Engineer: What surface does this nanobody cover on the target, a HIT family protein from Spirochaetota?
Target: METIFTKIRDGAIPSVKLHQDELCFVILDINPVNKGHALVISNEPYPTLADCPVETLAHMMDVVQRTDAKLREVLSCEATNIVINNGEASGQEVALLHIHVIPRHRGDQKHIHLTKEQYAEGEMARLGTTLEF
Starting nanobody: QVQLVESGGGLVQPGGSLRLSCAASGIIFSNYIAGWYRQAPGKQRELVARSYFGGVTDYADSVKGRFTISRDNDKSTVYLQMNSLKPEDTAVYYCNISSLGDSIFGPPSSWGQGTQVTVSS

Co-folded model of the target and the binder:
């Protein structure tokens, strides 16, 4: 399956790559939330987290951890957001597993404002019973 | 807050040419993927051409060799030069922009209102 990320992986589209290995690669997002915003992207075109083999996912999370450490070292950022959007309803625009690593700074004004719901009496407990695994 | 305005459509005879323009505002245009799509009555919207950053382009097989996508980043504008037009190119043409990031972290992919291209004798 061909996507913008497979074109970048194969060098058909230029990118700033921070890392490449047999399972994944890391690039800078060209439209960063904050400078240094990175994407950890699977080499194989798994659509979402659920499609990725556990061993590959574990490796990608190691690469995420290394990316986070490098961002903190070089940019002196105080925090990161690590985000995976799985499916169009969550805002995923490219159906190939990619993990955002976003450096955050005190006062950077990068806010996500989400409305919240409330459970009815007993509803949370009942839902919990059905979701237990 | 992304706004896209298509222009340049019209009525043309078979074999003729048109140049479509799409002006974008509200973004740093050079960082986005820009494309042209079209939709004929009763059909699904289909890709015509796409311009990636770095000068890379894609074309639908039906328009290769006849259409050329280009962009002017200083004017935040993407163009579609359409040559050797055929009746089957008749459609509303839409421009679209998108980025690498997911919609939560930047402007969502956006569509213009469209410009009509009619090819008939």
């Amino acid at each position: 399956m061909e996507t913008i990320f497979t074109k970048i992986r194969d060098g058909a589209i230029p990118s700033v790559k921070l890392h490449q290995d047999e399972l994944c690669f890391v690039i800078l997002d060209i439209n960063p939330v904050n400078k240094g915003h990175a994407l950890v992207i699977s080499n194989e075109p798994y659509p979402t987290l659920a499609d990725c083999p556990v061993e590959t996912l574990a490796h990608m999370m190691d690469v995420v951890q290394r990316t986070d450490a490098k961002l903190r070292e070089v940019l002196s950022c105080e925090a990161t957001n690590i985000v995976i959007n799985n499916g169009e309803a969550s805002g995923q625009e490219v159906a190939l597993l990619h993990i955002h690593v976003i450096p955050r700074h005190r006062g950077d004004q990068k806010h996500i404002h989400l409305t919240k719901e409330q459970y009815a009496e007993g509803e949370m407990a009942r839902l919990g019973t059905t979701l237990e695994f | 807050q992304v706004q896209l305005v298509e222009s340049g459509g019209g009525l043309v005879q078979p074999g003729g040419s048109l140049r479509l323009s799409c002006a974008a505002s509200g973004i740093i245009f050079s960082n986005y993927i820009a494309g042209w799509y079209r939709q004929a009555p009763g059909k699904q919207r289909e890709l015509v051409a796409r311009s990636y950053f770095g000068g890379v382009t894609d074309y639908a097989d039906s328009v290769k060799g006849r259409f050329t996508i280009s962009r002017d980043n200083d004017k935040s504008t993407v163009y579609l030069q359409m040559n050797s037009l055929k009746p089957e190119d008749t459609a509303v043409y839409y421009c679209n922009i998108s980025s690498l990031g997911d919609s939560i972290f930047g402007p969502p992919s956006s569509w213009g209102q469209g410009t009509q291209v009619t090819v008939s004798s």

Analyst: The site spans an N-terminal helix, several strands and nearby loops, though the starting design has no reliable placement. Every structure and outcome here is computed, not measured in an assay. Numbering runs sequentially along each chain, without an antibody scheme.

Engineer: Rate the binder mutations Y52W, F105V and S109L together: do they help, hurt or neither?

Analyst: They hurt predicted binding. Neither version settles on the target, so contacts cannot explain why. The start remains the incumbent, our best so far.

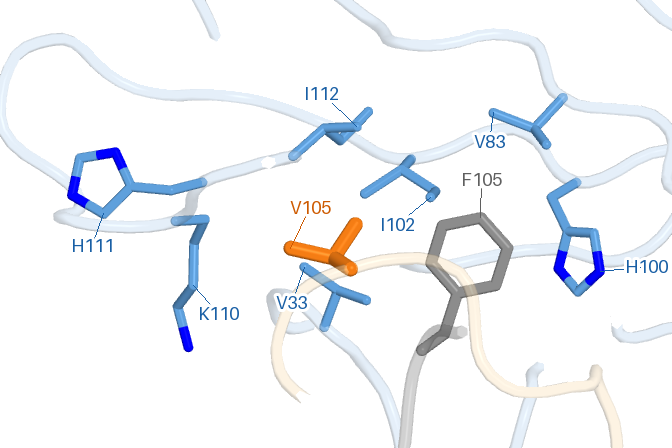
F105V near target V33, V83, H100 and I102, with the old side chain gray, the new one orange and target residues blue. Each close-up shows one of several predicted models, with close polar atoms joined by dashes; the discussion ignores those that don't recur across predictions.

Engineer: I only have budget for improvements. Does G54P with S103G qualify?

Analyst: It doesn't; predicted binding goes down. Proline restricts CDR2 and glycine frees CDR3, but with the placement unresolved I can't blame either.

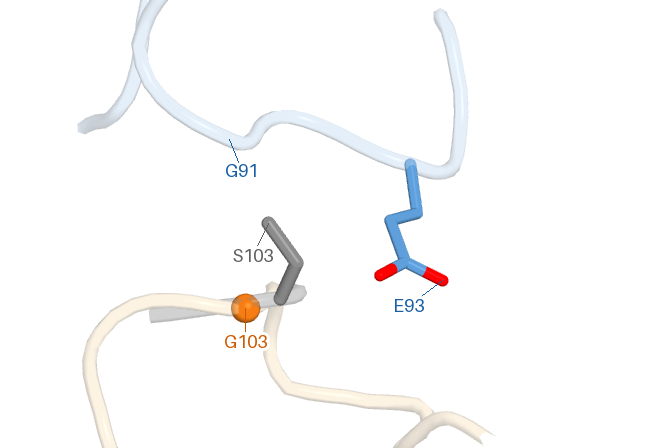
S103G near target G91 and E93.

Engineer: Do Y32F, S98P and D102E tighten or loosen the modelled complex?

Analyst: They loosen it. CDR1 loses a hydroxyl, while CDR3 gains a proline and a longer acid. There is still no dependable interface to interpret.

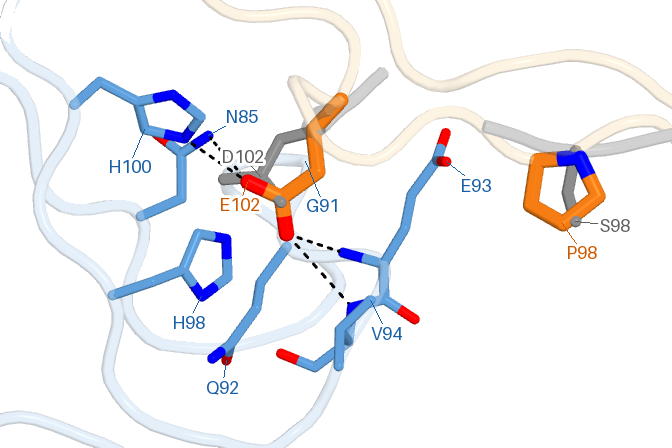
D102E and S98P, with target N85, H98 and H100.

Engineer: How does S109Y rate?

Analyst: About neutral in the prediction. An aromatic ring at this CDR3 position leaves the pose uncertain, and the incumbent stays.

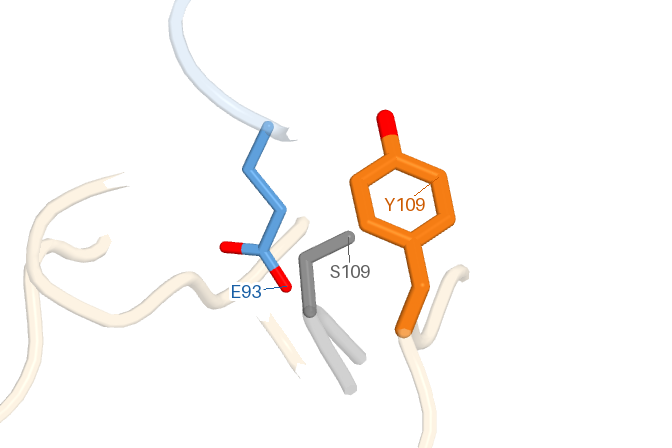
S109Y near target E93.

Engineer: Is D102E alone worth paying for?

Analyst: No; predicted binding is essentially flat. That suggests the earlier triple suffers from Y32F, S98P or the combination. Without a settled pose, it says little about whether glutamate fits an interface.

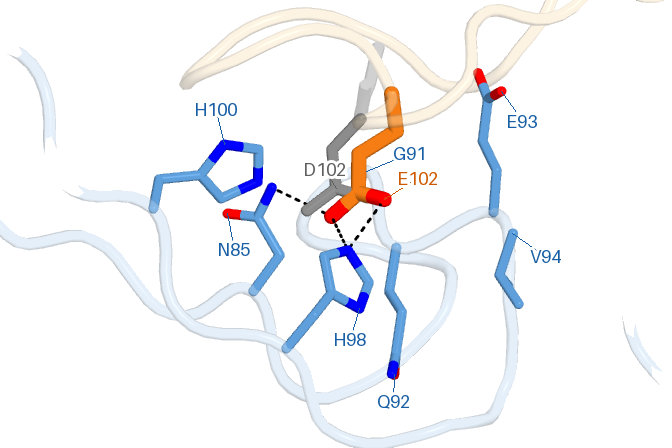
D102E near target N85, H98 and H100.

Engineer: What do D58P and G101F do to the modelled complex?

Analyst: They loosen it. Proline in CDR2 and a bulky ring in CDR3 could each disturb a loop, but this candidate also lacks a trustworthy placement. The start is still the incumbent.

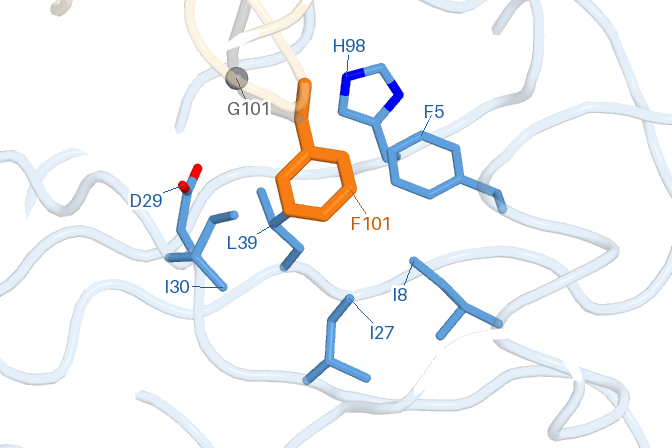
G101F near target F5, I8, I27 and L39.

Engineer: Does F53W help or hurt?

Analyst: It helps predicted binding, and a well-defined pose appears. In CDR2, W53 rests against target I4, I13, P14 and I30 and hydrogen bonds to the P14 backbone. Tryptophan offers a broader ring than phenylalanine plus an NH donor, which probably suits this greasy patch with its accessible backbone. This becomes the incumbent.

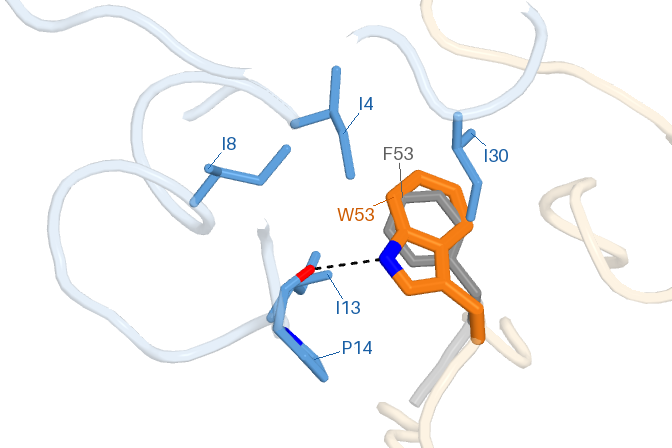
F53W among target I4, I13, P14 and I30.

Engineer: Does D102V earn a place in the budget?

Analyst: No; predicted binding falls. The incumbent's D102 hydrogen bonds to target N85, H98, H100 and the E93 backbone. Valine makes none of those bonds and lies against target H100 and I102. New contacts elsewhere, including binder I104 with target V83, apparently can't replace that polar network.

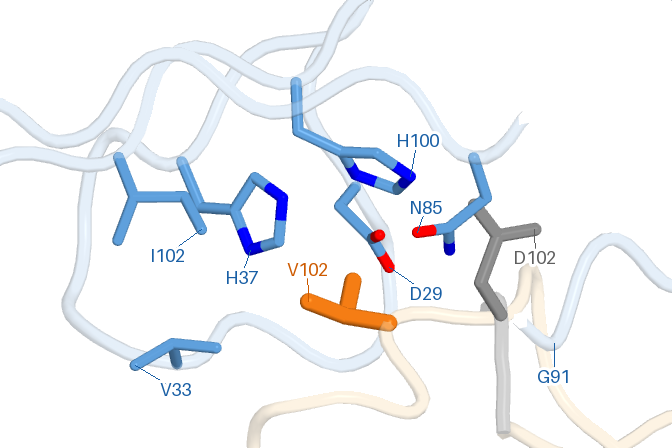
D102V near target N85, H100 and I102.

Engineer: Is the model tighter or looser with D102S, S103K and S109P?

Analyst: Looser. S102 only grazes the target. K103 trades serine's backbone bond with target G91 for one with N85, and P109 loses the bond to target E93 and meets E88 instead. Losing the aspartate is a plausible cause, but these mutations aren't separated. We keep the incumbent.

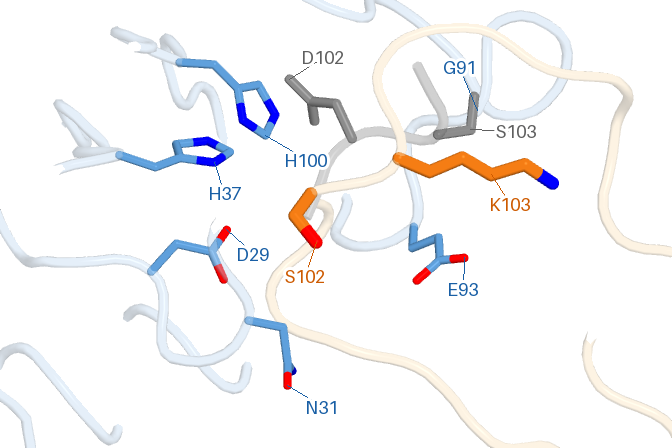
D102S and S103K near target G91, E93 and H100, with the old binder laid onto the new pose.

Engineer: What is your rating for V56L?

Analyst: It helps in the prediction. In CDR2, valine touches only target I13, while the longer leucine also reaches K7, perhaps along its hydrocarbon stem. That seems to outweigh lost contacts with target N31 and E93. L56 joins W53 in the new incumbent.

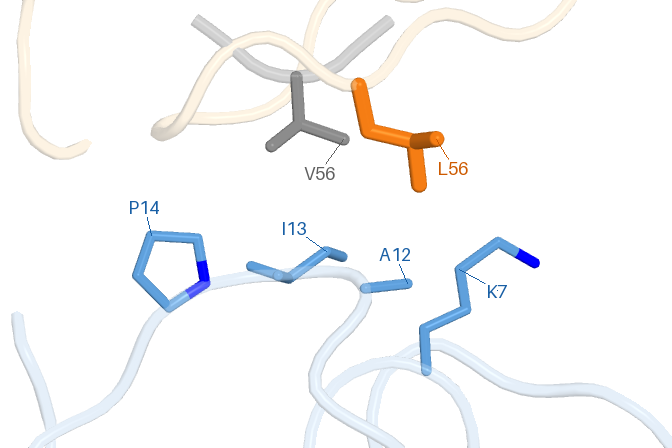
V56L beside target K7 and I13.

Engineer: Would D102Y justify the expense?

Analyst: It wouldn't; predicted binding drops sharply. Tyrosine keeps no lasting contact with the target. Binder S103 also loses target G91, and binder F105 leaves target V83 and H100 for I112. The ring is probably too large for the aspartate's polar niche and displaces the loop.

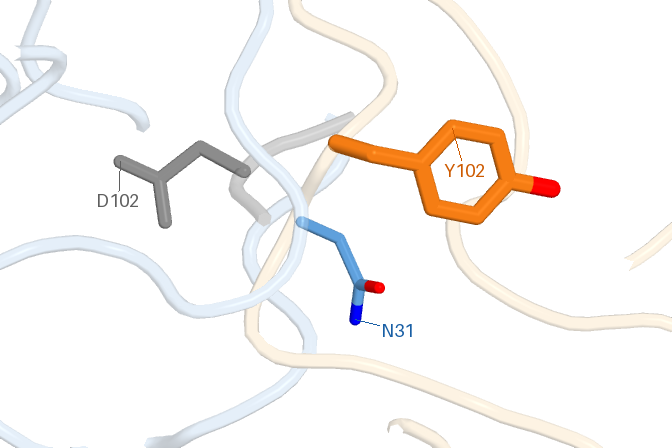
D102Y with target N31, the old binder laid onto the new pose.

Engineer: Which way does I33F move the modelled complex?

Analyst: It loosens it. Both side chains at this CDR1 position touch target I4, so the contacts don't explain the loss. Isoleucine's compact, branched shape may simply fit better, and it stays.

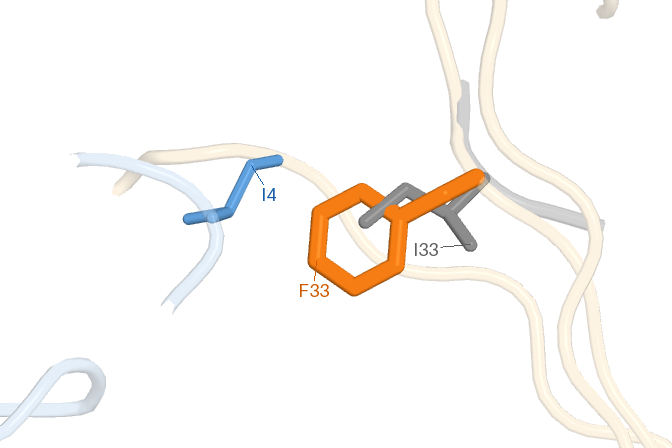
I33F beside target I4.

Engineer: Rate I33L with S103F.

Analyst: They hurt predicted binding badly, and the pose becomes unreliable. In the incumbent, I33 touches target I4 and S103 bonds to target G91, backbone to backbone. Either reshaping the first or crowding the second could be responsible. Neither is carried forward.

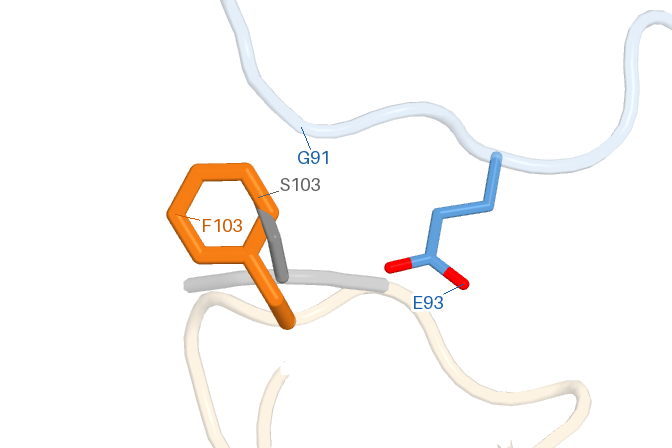
S103F near target G91 and E93.

Engineer: Do L100Y, I104W and P108G together merit funding?

Analyst: They do; predicted binding rises. Within CDR3, Y100 keeps leucine's contacts with target I4, F5, I8 and L39, adds D29 and I30, and hydrogen bonds to the I30 backbone. Tyrosine plausibly suits a hydrophobic pocket with a polar edge. W104 lies against target N85, I112 and L114, where isoleucine only brushed N85, S90 and G91. G108 gives up proline's contact with target E93. The credit is shared, and all three enter the incumbent.

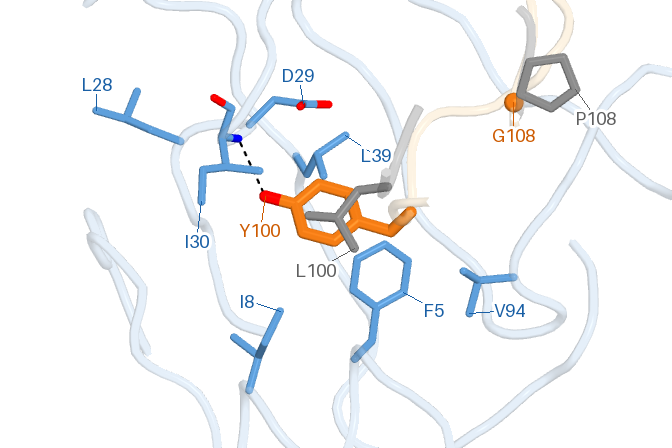
L100Y and P108G, with target F5, I8, I30, L39 and V94.

Engineer: Do S99D and W104I make the model tighter or looser?

Analyst: Tighter, so this becomes the incumbent. S99 only skims target I30 and N31, whereas D99 hydrogen bonds to that N31, though it sits near the like charge of target D29. Restoring I104 surrenders tryptophan's contacts, so they aren't essential. The new bond may outweigh the repulsion, or the smaller residue may ease the loop; the pair doesn't tell us which.

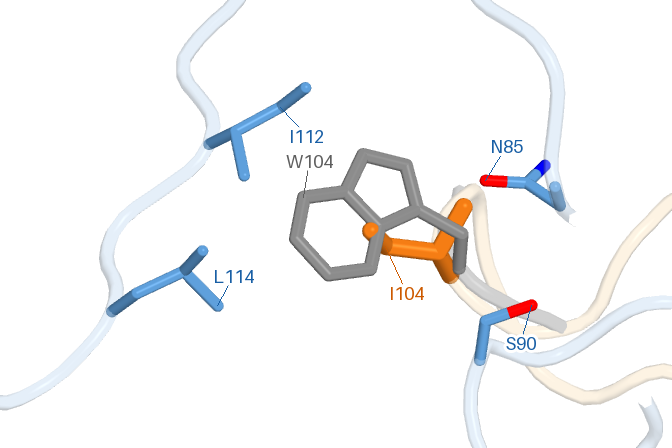
W104I near target N85, S90, I112 and L114.

Engineer: Which design is best overall?

Analyst: That last candidate, carrying F53W, V56L, S99D, L100Y and P108G. Its predicted binding is far better than the start's, and its modelled interface is confident.
Final nanobody: QVQLVESGGGLVQPGGSLRLSCAASGIIFSNYIAGWYRQAPGKQRELVARSYWGGLTDYADSVKGRFTISRDNDKSTVYLQMNSLKPEDTAVYYCNISDYGDSIFGPGSSWGQGTQVTVSS

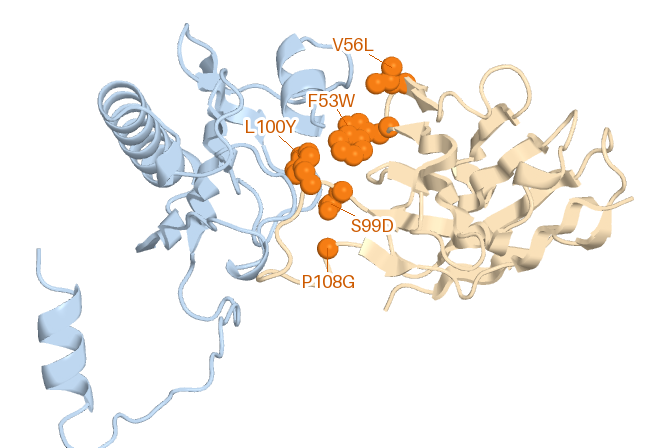
The final complex, with the target pale blue, the binder pale orange and side chains that differ from the start as orange spheres.

Engineer: So what does this target want from a binder?

Analyst: The predictions favor hydrophobic cover around a polar anchor. Binder W53 supplies a broad ring and a hydrogen bond at target P14, while I33, Y52 and L56 help cover target I4, K7 and I13. W53 and L56 each improve predicted binding as single mutations.

In CDR3, they favor the small acid D102 against target N85, H98 and H100, with S103 bonding to target G91 and E93. Y100 fills the pocket around target F5, I8 and L39 and bonds to the target's L28 and I30 backbone, while F105 covers target V33, V83, H100 and I102. Y100, D99 and G108 are supported only in combination with other mutations.

The predictions argue against valine and especially tyrosine at binder position 102, phenylalanine at 33, and I33L paired with S103F. Extra bulk alone is no guide: they favor it where it reaches more hydrophobic surface and leaves the aspartate's hydrogen bonds intact.